The target was an anti-sigma factor antagonist from Streptomycetaceae, or possibly one domain of it: MEQTLAVTLDQRGGLTVLTLVGDIDHDTRPLLDGLLTRLPDPPGRIRVDMRGVPFMDSAGLHFLVELRRRQTTSGADVPTLVGVQEQPAGVLQLSGLDALLGIAA

The starting design was a minibinder of 79 residues: MTDVEFMEELLETMIKGVKRVAEEGDLEATLIALELWYNLLGPLIETTKDEYIKEAYKEARVSMGISLAETRKRMAEAQ

The two are predicted to dock like this:
């Protein structure tokens, strides 16, 4: 049985760190939708730790877009991504959506 | 930025991305980009409240679906 996706939410002062471990695809999207509902209100700074994500498809893009959309419409900072692996980086680059996110090297 | 403004900027970003990848001539990259955007547009259409923006997204999705089918055909022919 393939492990799907583990998500954790941790707050460190004014920063919320979302840690994702596993593949992001259509089957795991409900976990990410649930994570969006657990974010702090009012919105603060967000970091998405993707060091444990070897693969993502459009479900991952959808999550990141909705996260950026939430931050933008509330006047909060753009989310930052850390630890983006080669395949997810390629997906972001091909989609052009890397321009909408703060990607740390 | 308002939701309407964000959604307009996002659509422009997607369209520019399709054009960029297609102009580079790599059919596999073009197919991947089209599949990504086609599948992303569906959920976005469902959460878009402004009817003008929603219609623009639907039109873009139809156009990308046609391009996707054409690209798949060309990849199969190129073997």
């Amino acid at each position: 049985m393939e492990q799907t996706l583990a998500v954790t939410l941790d707050q460190r002062g004014g920063l919320t760190v979302l840690t994702l471990v596993g593949d992001i695809d259509h089957d795991t999207r409900p976990l990410l939708d649930g994570l969006l509902t657990r974010l702090p209100d009012p919105p603060g700074r967000i970091r998405v730790d993707m060091r444990g994500v070897p693969f993502m498809d459009s479900a991952g893009l959808h999550f990141l877009v909705e996260l950026r959309r939430r931050q933008t419409t509330s006047g909060a900072d753009v989310p930052t991504l850390v630890g983006v692996q080669e395949q997810p980086a390629g997906v972001l680059q091909l989609s052009g959506l890397d321009a909408l996110l703060g990607i740390a090297a | 930025m308002t939701d309407v403004e964000f959604m307009e900027e996002l659509l422009e970003t997607m369209i520019k991305g399709v054009k960029r990848v297609a102009e580079e001539g790599d059919l596999e990259a073009t197919l991947i980009a089209l599949e990504l955007w086609y599948n992303l547009l569906g959920p976005l259409i469902e959460t878009t409240k402004d009817e003008y923006i929603k219609e623009a997204y639907k039109e873009a999705r139809v156009s990308m679906g046609i391009s996707l089918a054409e690209t798949r055909k060309r990849m199969a022919e190129a073997q």

The site was largely helical. It offered the binder a nonpolar surface that included L61, V65, V91, L94 and L100, along with polar residues such as S58, H62, R69 and S95. The binder met it with its first two helices and served as the initial baseline. All structures, and all verdicts on whether binding rose, fell or held steady, came from computation rather than measurement.

The first design carried D3E. In the binder's first helix, D3 formed a salt bridge with target R69 and rested against T73. The substitution was predicted to make binding no different, and the baseline stood. Glutamate lost the T73 contact but kept the salt bridge, suggesting that either acid could serve the arginine.

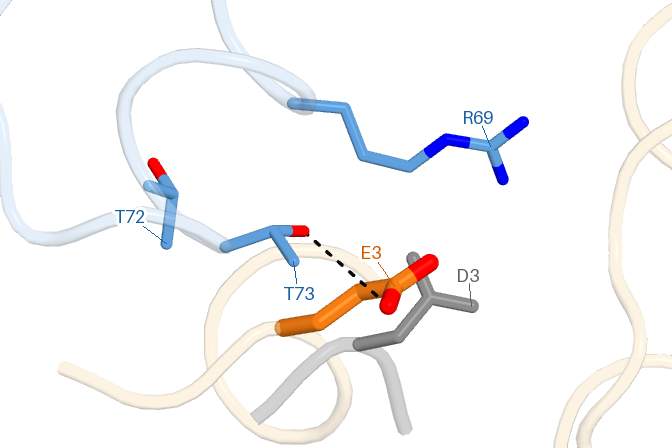
D3E is shown near target R69, T72 and T73, with the old side chain in gray, the new one in orange and target residues in blue. These views use one predicted model apiece and draw its polar contacts as dashes; the description keeps to bonds found in a majority of the models.

F6L and L10D were introduced together in the same helix. F6 lay against target V65, R68, R69 and T72, while L10 touched V65 and L100. The modelled interaction suffered, and the pair was discarded. L6 retained only R69 and T72, D10 merely grazed the target, and the binder's D3 lost its salt bridge. A smaller side chain and a new charge probably covered the nonpolar V65 poorly, although their effects could not be separated.

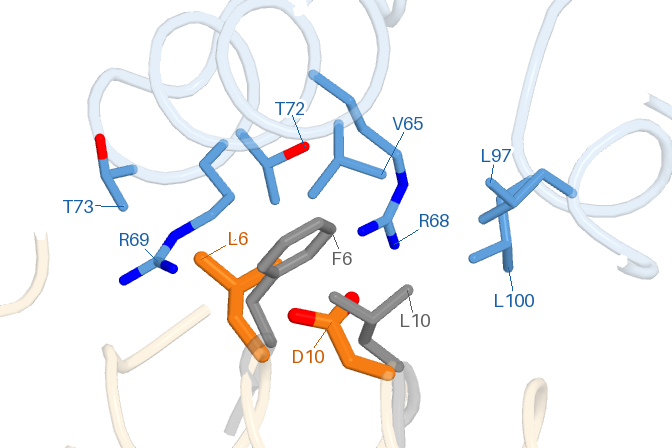
F6L and L10D are shown with target V65, R68, R69, T72 and L100.

The next design combined M7Q with L36F. Binder M7 touched target R69, and L36, in the second helix, sat among D57, S58, L61 and V91. Following these substitutions, predicted binding was reduced, so neither was kept. Q7 hardly reached R69, while F36 left D57 and V91 for H62 and V65. The binder's T47 also lost its hydrogen bonds to R69. The ring may have fitted the leucine's space badly, but M7Q could also have contributed.

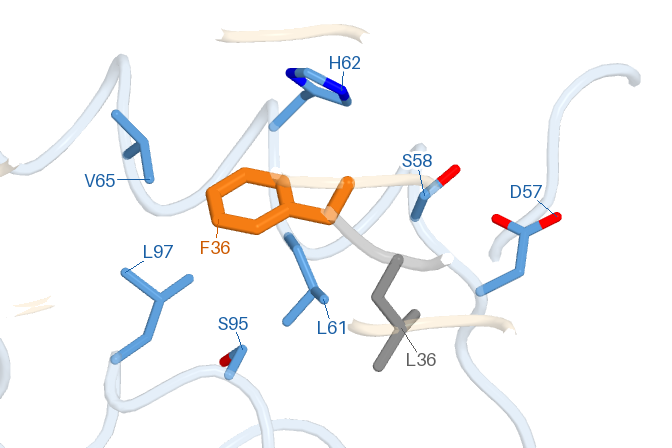
L36F is shown among target D57, S58, L61, H62 and V65.

F6V was paired with L40Q. Binder F6 spanned the target from V65 to T72, and L40, in the second helix, leaned on L61 and H62. Were this pair adopted, the target was expected to be held far more weakly, and it was rejected. V6 reached only R69. Q40 kept the leucine's neighbours but placed a polar amide against L61, so both changes plausibly removed nonpolar contact.

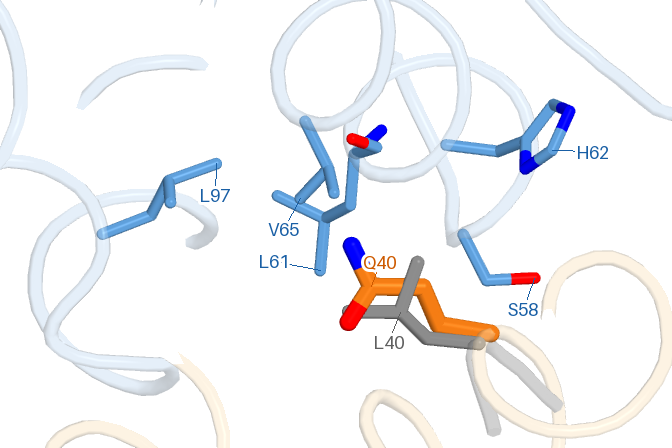
L40Q is shown with target S58, L61, H62 and V65.

D3W and T47Y altered residues that shared a partner, target R69. Binder D3 made the salt bridge to it, and T47, in the second helix, made hydrogen bonds, including one through the backbone. The pair made computed binding much weaker and was dropped. W3 still touched R69 and T73 but offered no charge, and Y47 lay against H62 instead. The likely cost was the loss of the arginine's polar partners.

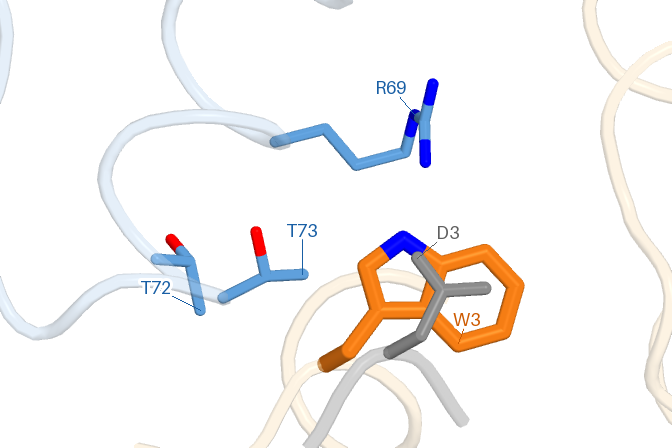
D3W is shown beside target R69, T72 and T73.

Another design contained N39D and V62A. Binder N39 only brushed target S58, and binder V62, in the third helix, had no lasting contact with the target. The predicted interaction was essentially unaffected, leaving the baseline in place. D39 remained marginal and A62 remained out of contact, which probably explained the tolerance.

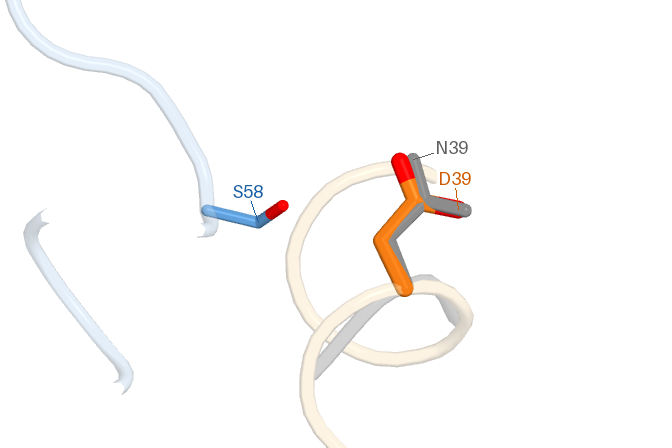
N39D is shown next to target S58.

V21I was tested with L40H. Binder V21 lightly touched target L94, while L40 covered L61 and H62. Following the two substitutions, modelled binding was greatly reduced, and both were set aside. I21 stayed at the fringe of L94, and H40 traded H62 for V65. Elsewhere, binder I32 lost L94 and W37 lost its hydrogen bond to the S95 backbone. As with glutamine, a more polar residue at position 40 seemed a poor match for L61, though neither was tested alone.

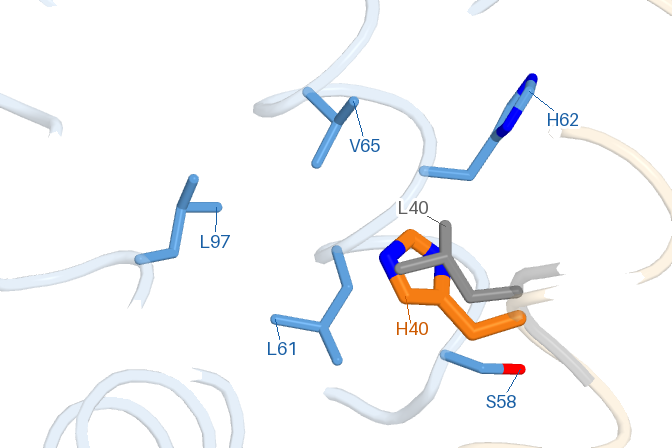
L40H is shown with target S58, L61, H62 and V65.

D3E then returned alongside L31N. Binder D3 paired with target R69 and touched T73, whereas L31, in the second helix, made no consistent target contact. With these substitutions, the target was predicted to be held about equally tightly, and the baseline was retained. E3 again preserved the salt bridge, and N31 stayed clear of the target, so the interface apparently lost little that mattered.

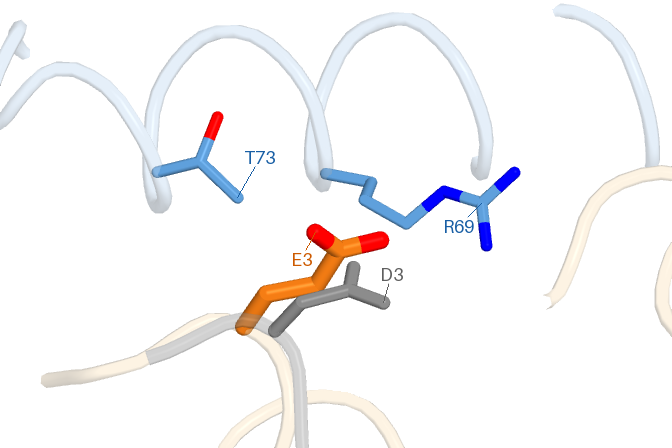
D3E is shown with target R69 and T73.

L36K and W37S changed adjacent binder residues. L36 nestled against target D57, S58, L61 and V91, while W37 lay on S95 and hydrogen-bonded to its backbone. The pair made predicted binding far weaker and was abandoned. The variant could not be placed reliably on the target, so its contacts were unknown. A charge facing L61 and V91, combined with the loss of a large ring, may have undermined the centre of the interface.

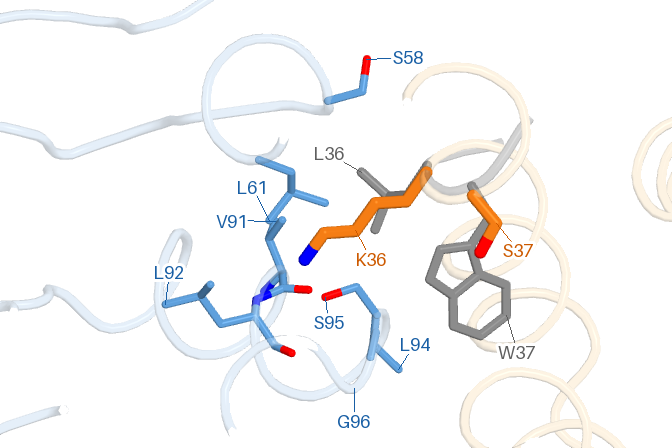
L36K and W37S are shown near target S58, L61, V91 and S95, with the variant laid onto the earlier design's pose.

E9D and N39A shortened binder side chains that only skimmed the target, at L100 and S58 respectively. The computed interaction was largely unaffected, and the starting design remained the baseline. D9 fell out of contact, while A39 still grazed S58. Neither original side chain appeared to contribute much.

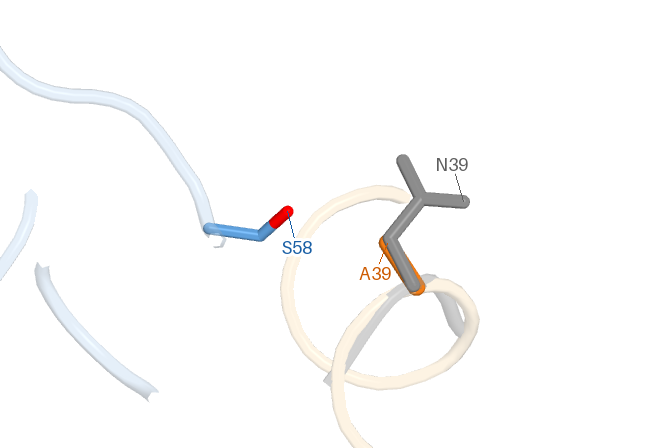
N39A is shown beside target S58.

A29L and W37H came next, both in the second helix. Binder A29 made glancing contact with target L94, and W37 rested on S95 and bonded to its backbone. Following this pair, predicted binding was enhanced, and the design became the baseline. L29 still only brushed L94, and H37 touched S95 without the hydrogen bond. Binder F6 gained contact with L100, and L44 with H62. The smaller ring may have let the helices settle differently, but this comparison could not divide the credit.

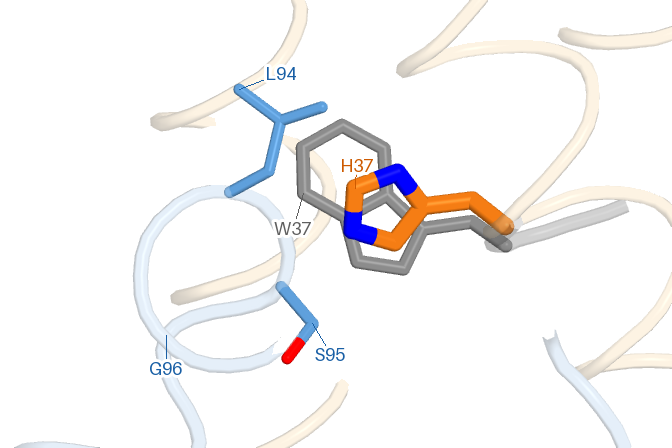
W37H is shown with target L94, S95 and G96.

I32M and T47N were added to that baseline, in which binder I32 touched target L94 and T47 hydrogen-bonded to E66 and R69. With both adopted, the target was expected to be held more tightly, and they were carried forward. M32 stayed on L94, N47 kept a hydrogen bond to E66 and a backbone bond to R69, and binder T13 shifted from G96 to L97. Flexible methionine may have fitted L94 better, or the amide may have suited its polar surroundings; neither was isolated.

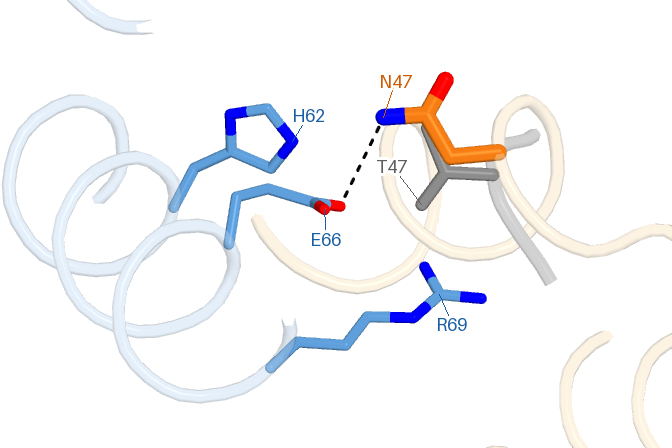
T47N is shown with target H62, E66 and R69.

M1N changed the binder's N-terminal residue, which lay against target T72. The substitution made modelled binding no different and was not retained. N1 had no persistent contact, and binder F6 also left T72, suggesting that this edge of the site mattered little.

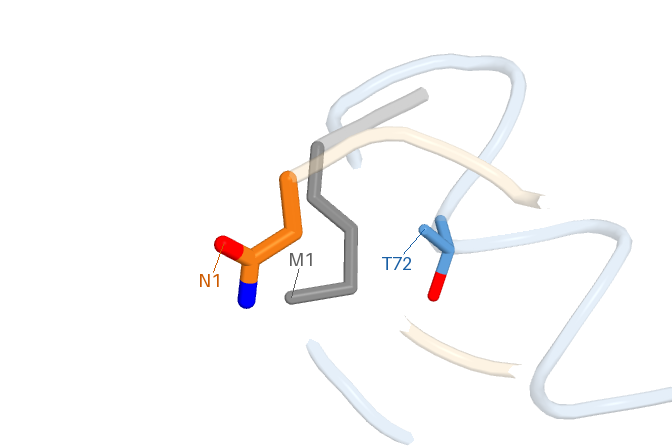
M1N is shown near target T72.

H37W restored the original tryptophan. In the current baseline, binder H37 both touched target S95 and hydrogen-bonded to its backbone. The predicted interaction suffered, so histidine stayed. W37 made the same contacts, but binder L10 lost V65 and T13 lost L97. This single substitution showed that histidine was favored in this background, perhaps because the bulkier ring disturbed the seating of the first helix.

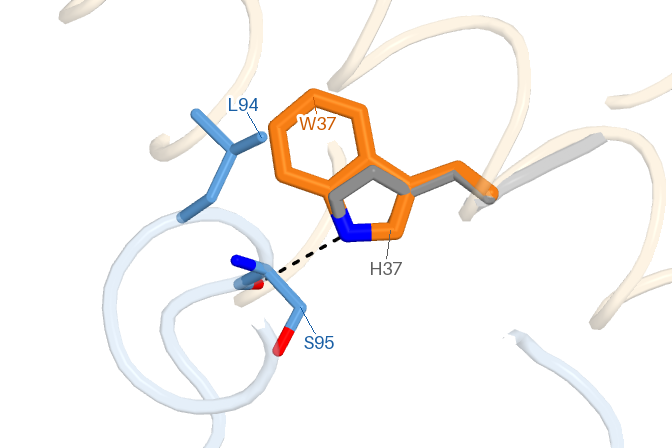
H37W is shown with target L94 and S95.

L29P replaced a binder leucine that by then rested against target L94. Following the substitution, computed binding was essentially unaltered, and the baseline kept leucine. P29 touched L94 only faintly, and proline is often tolerated near the start of a helix. The leucine's contact seemed dispensable, pointing to W37H as the likelier source of the earlier gain.

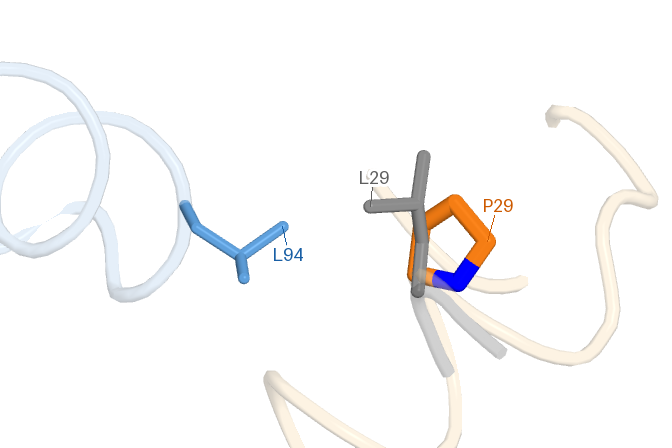
L29P is shown beside target L94.

P43M replaced a proline within the binder's second helix, where it touched target R29 and H62. With methionine adopted, the target was predicted to be held more tightly, and this design became the baseline. M43 kept both partners and extended to S58 and A59, while binder F6 gained V65, although the first helix gave up contacts with R69, T72 and T73. The longer side chain probably filled space that proline could not reach, and removing proline may also have steadied the helix.

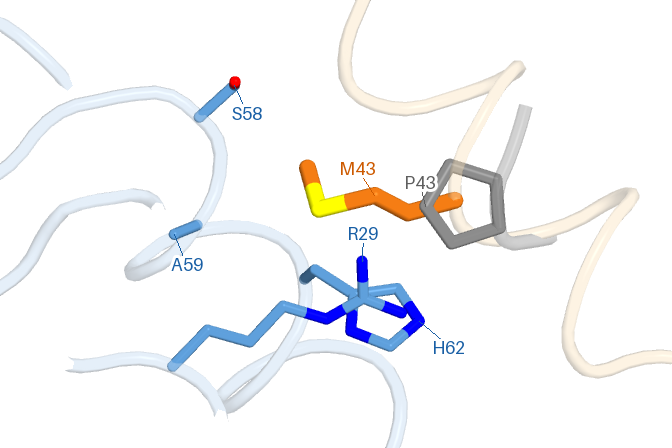
P43M is shown among target R29, S58, A59 and H62.

The best design overall thus carried A29L, I32M, W37H, P43M and T47N. Its predicted binding was far better than that of the starting design, and its interface was modelled with confidence: MTDVEFMEELLETMIKGVKRVAEEGDLELTLMALELHYNLLGMLIENTKDEYIKEAYKEARVSMGISLAETRKRMAEAQ

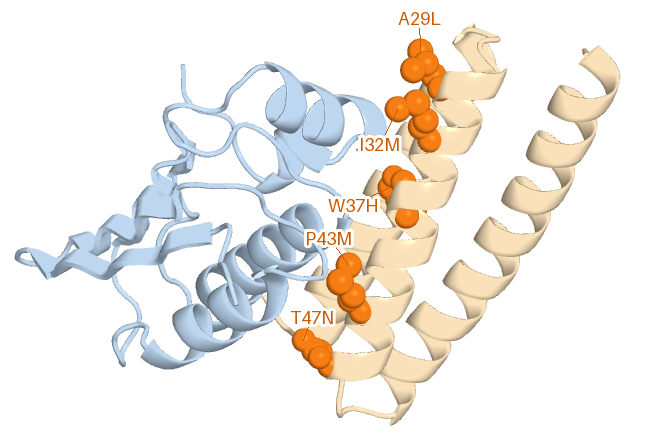
The whole final complex is shown with the target in pale blue, the binder in pale orange and the side chains that differ from the start as orange spheres.

Taken together, the predictions favored a nonpolar core with polar partners around it. In the binder's second helix, they favored leucines at 36 and 40 against target L61 and its neighbours, methionine at 43 reaching S58 and A59, and histidine over tryptophan at 37, bonded to the S95 backbone. M32 on target L94 and N47, which finally hydrogen-bonded to H62, were favored as a pair. In the first helix, the preferred designs kept aromatic F6 and nonpolar L10 over target V65, with an acid at position 3 facing R69. Binder positions 1, 9, 29, 31, 39 and 62 tolerated the changes tried.

The predictions argued against shrinking F6, placing polar or charged side chains at 10, 36 or 40, enlarging L36 to a ring, and putting bulky aromatics at 3 and 47. Each of these warnings came from paired substitutions, so they applied most firmly to the combinations tested.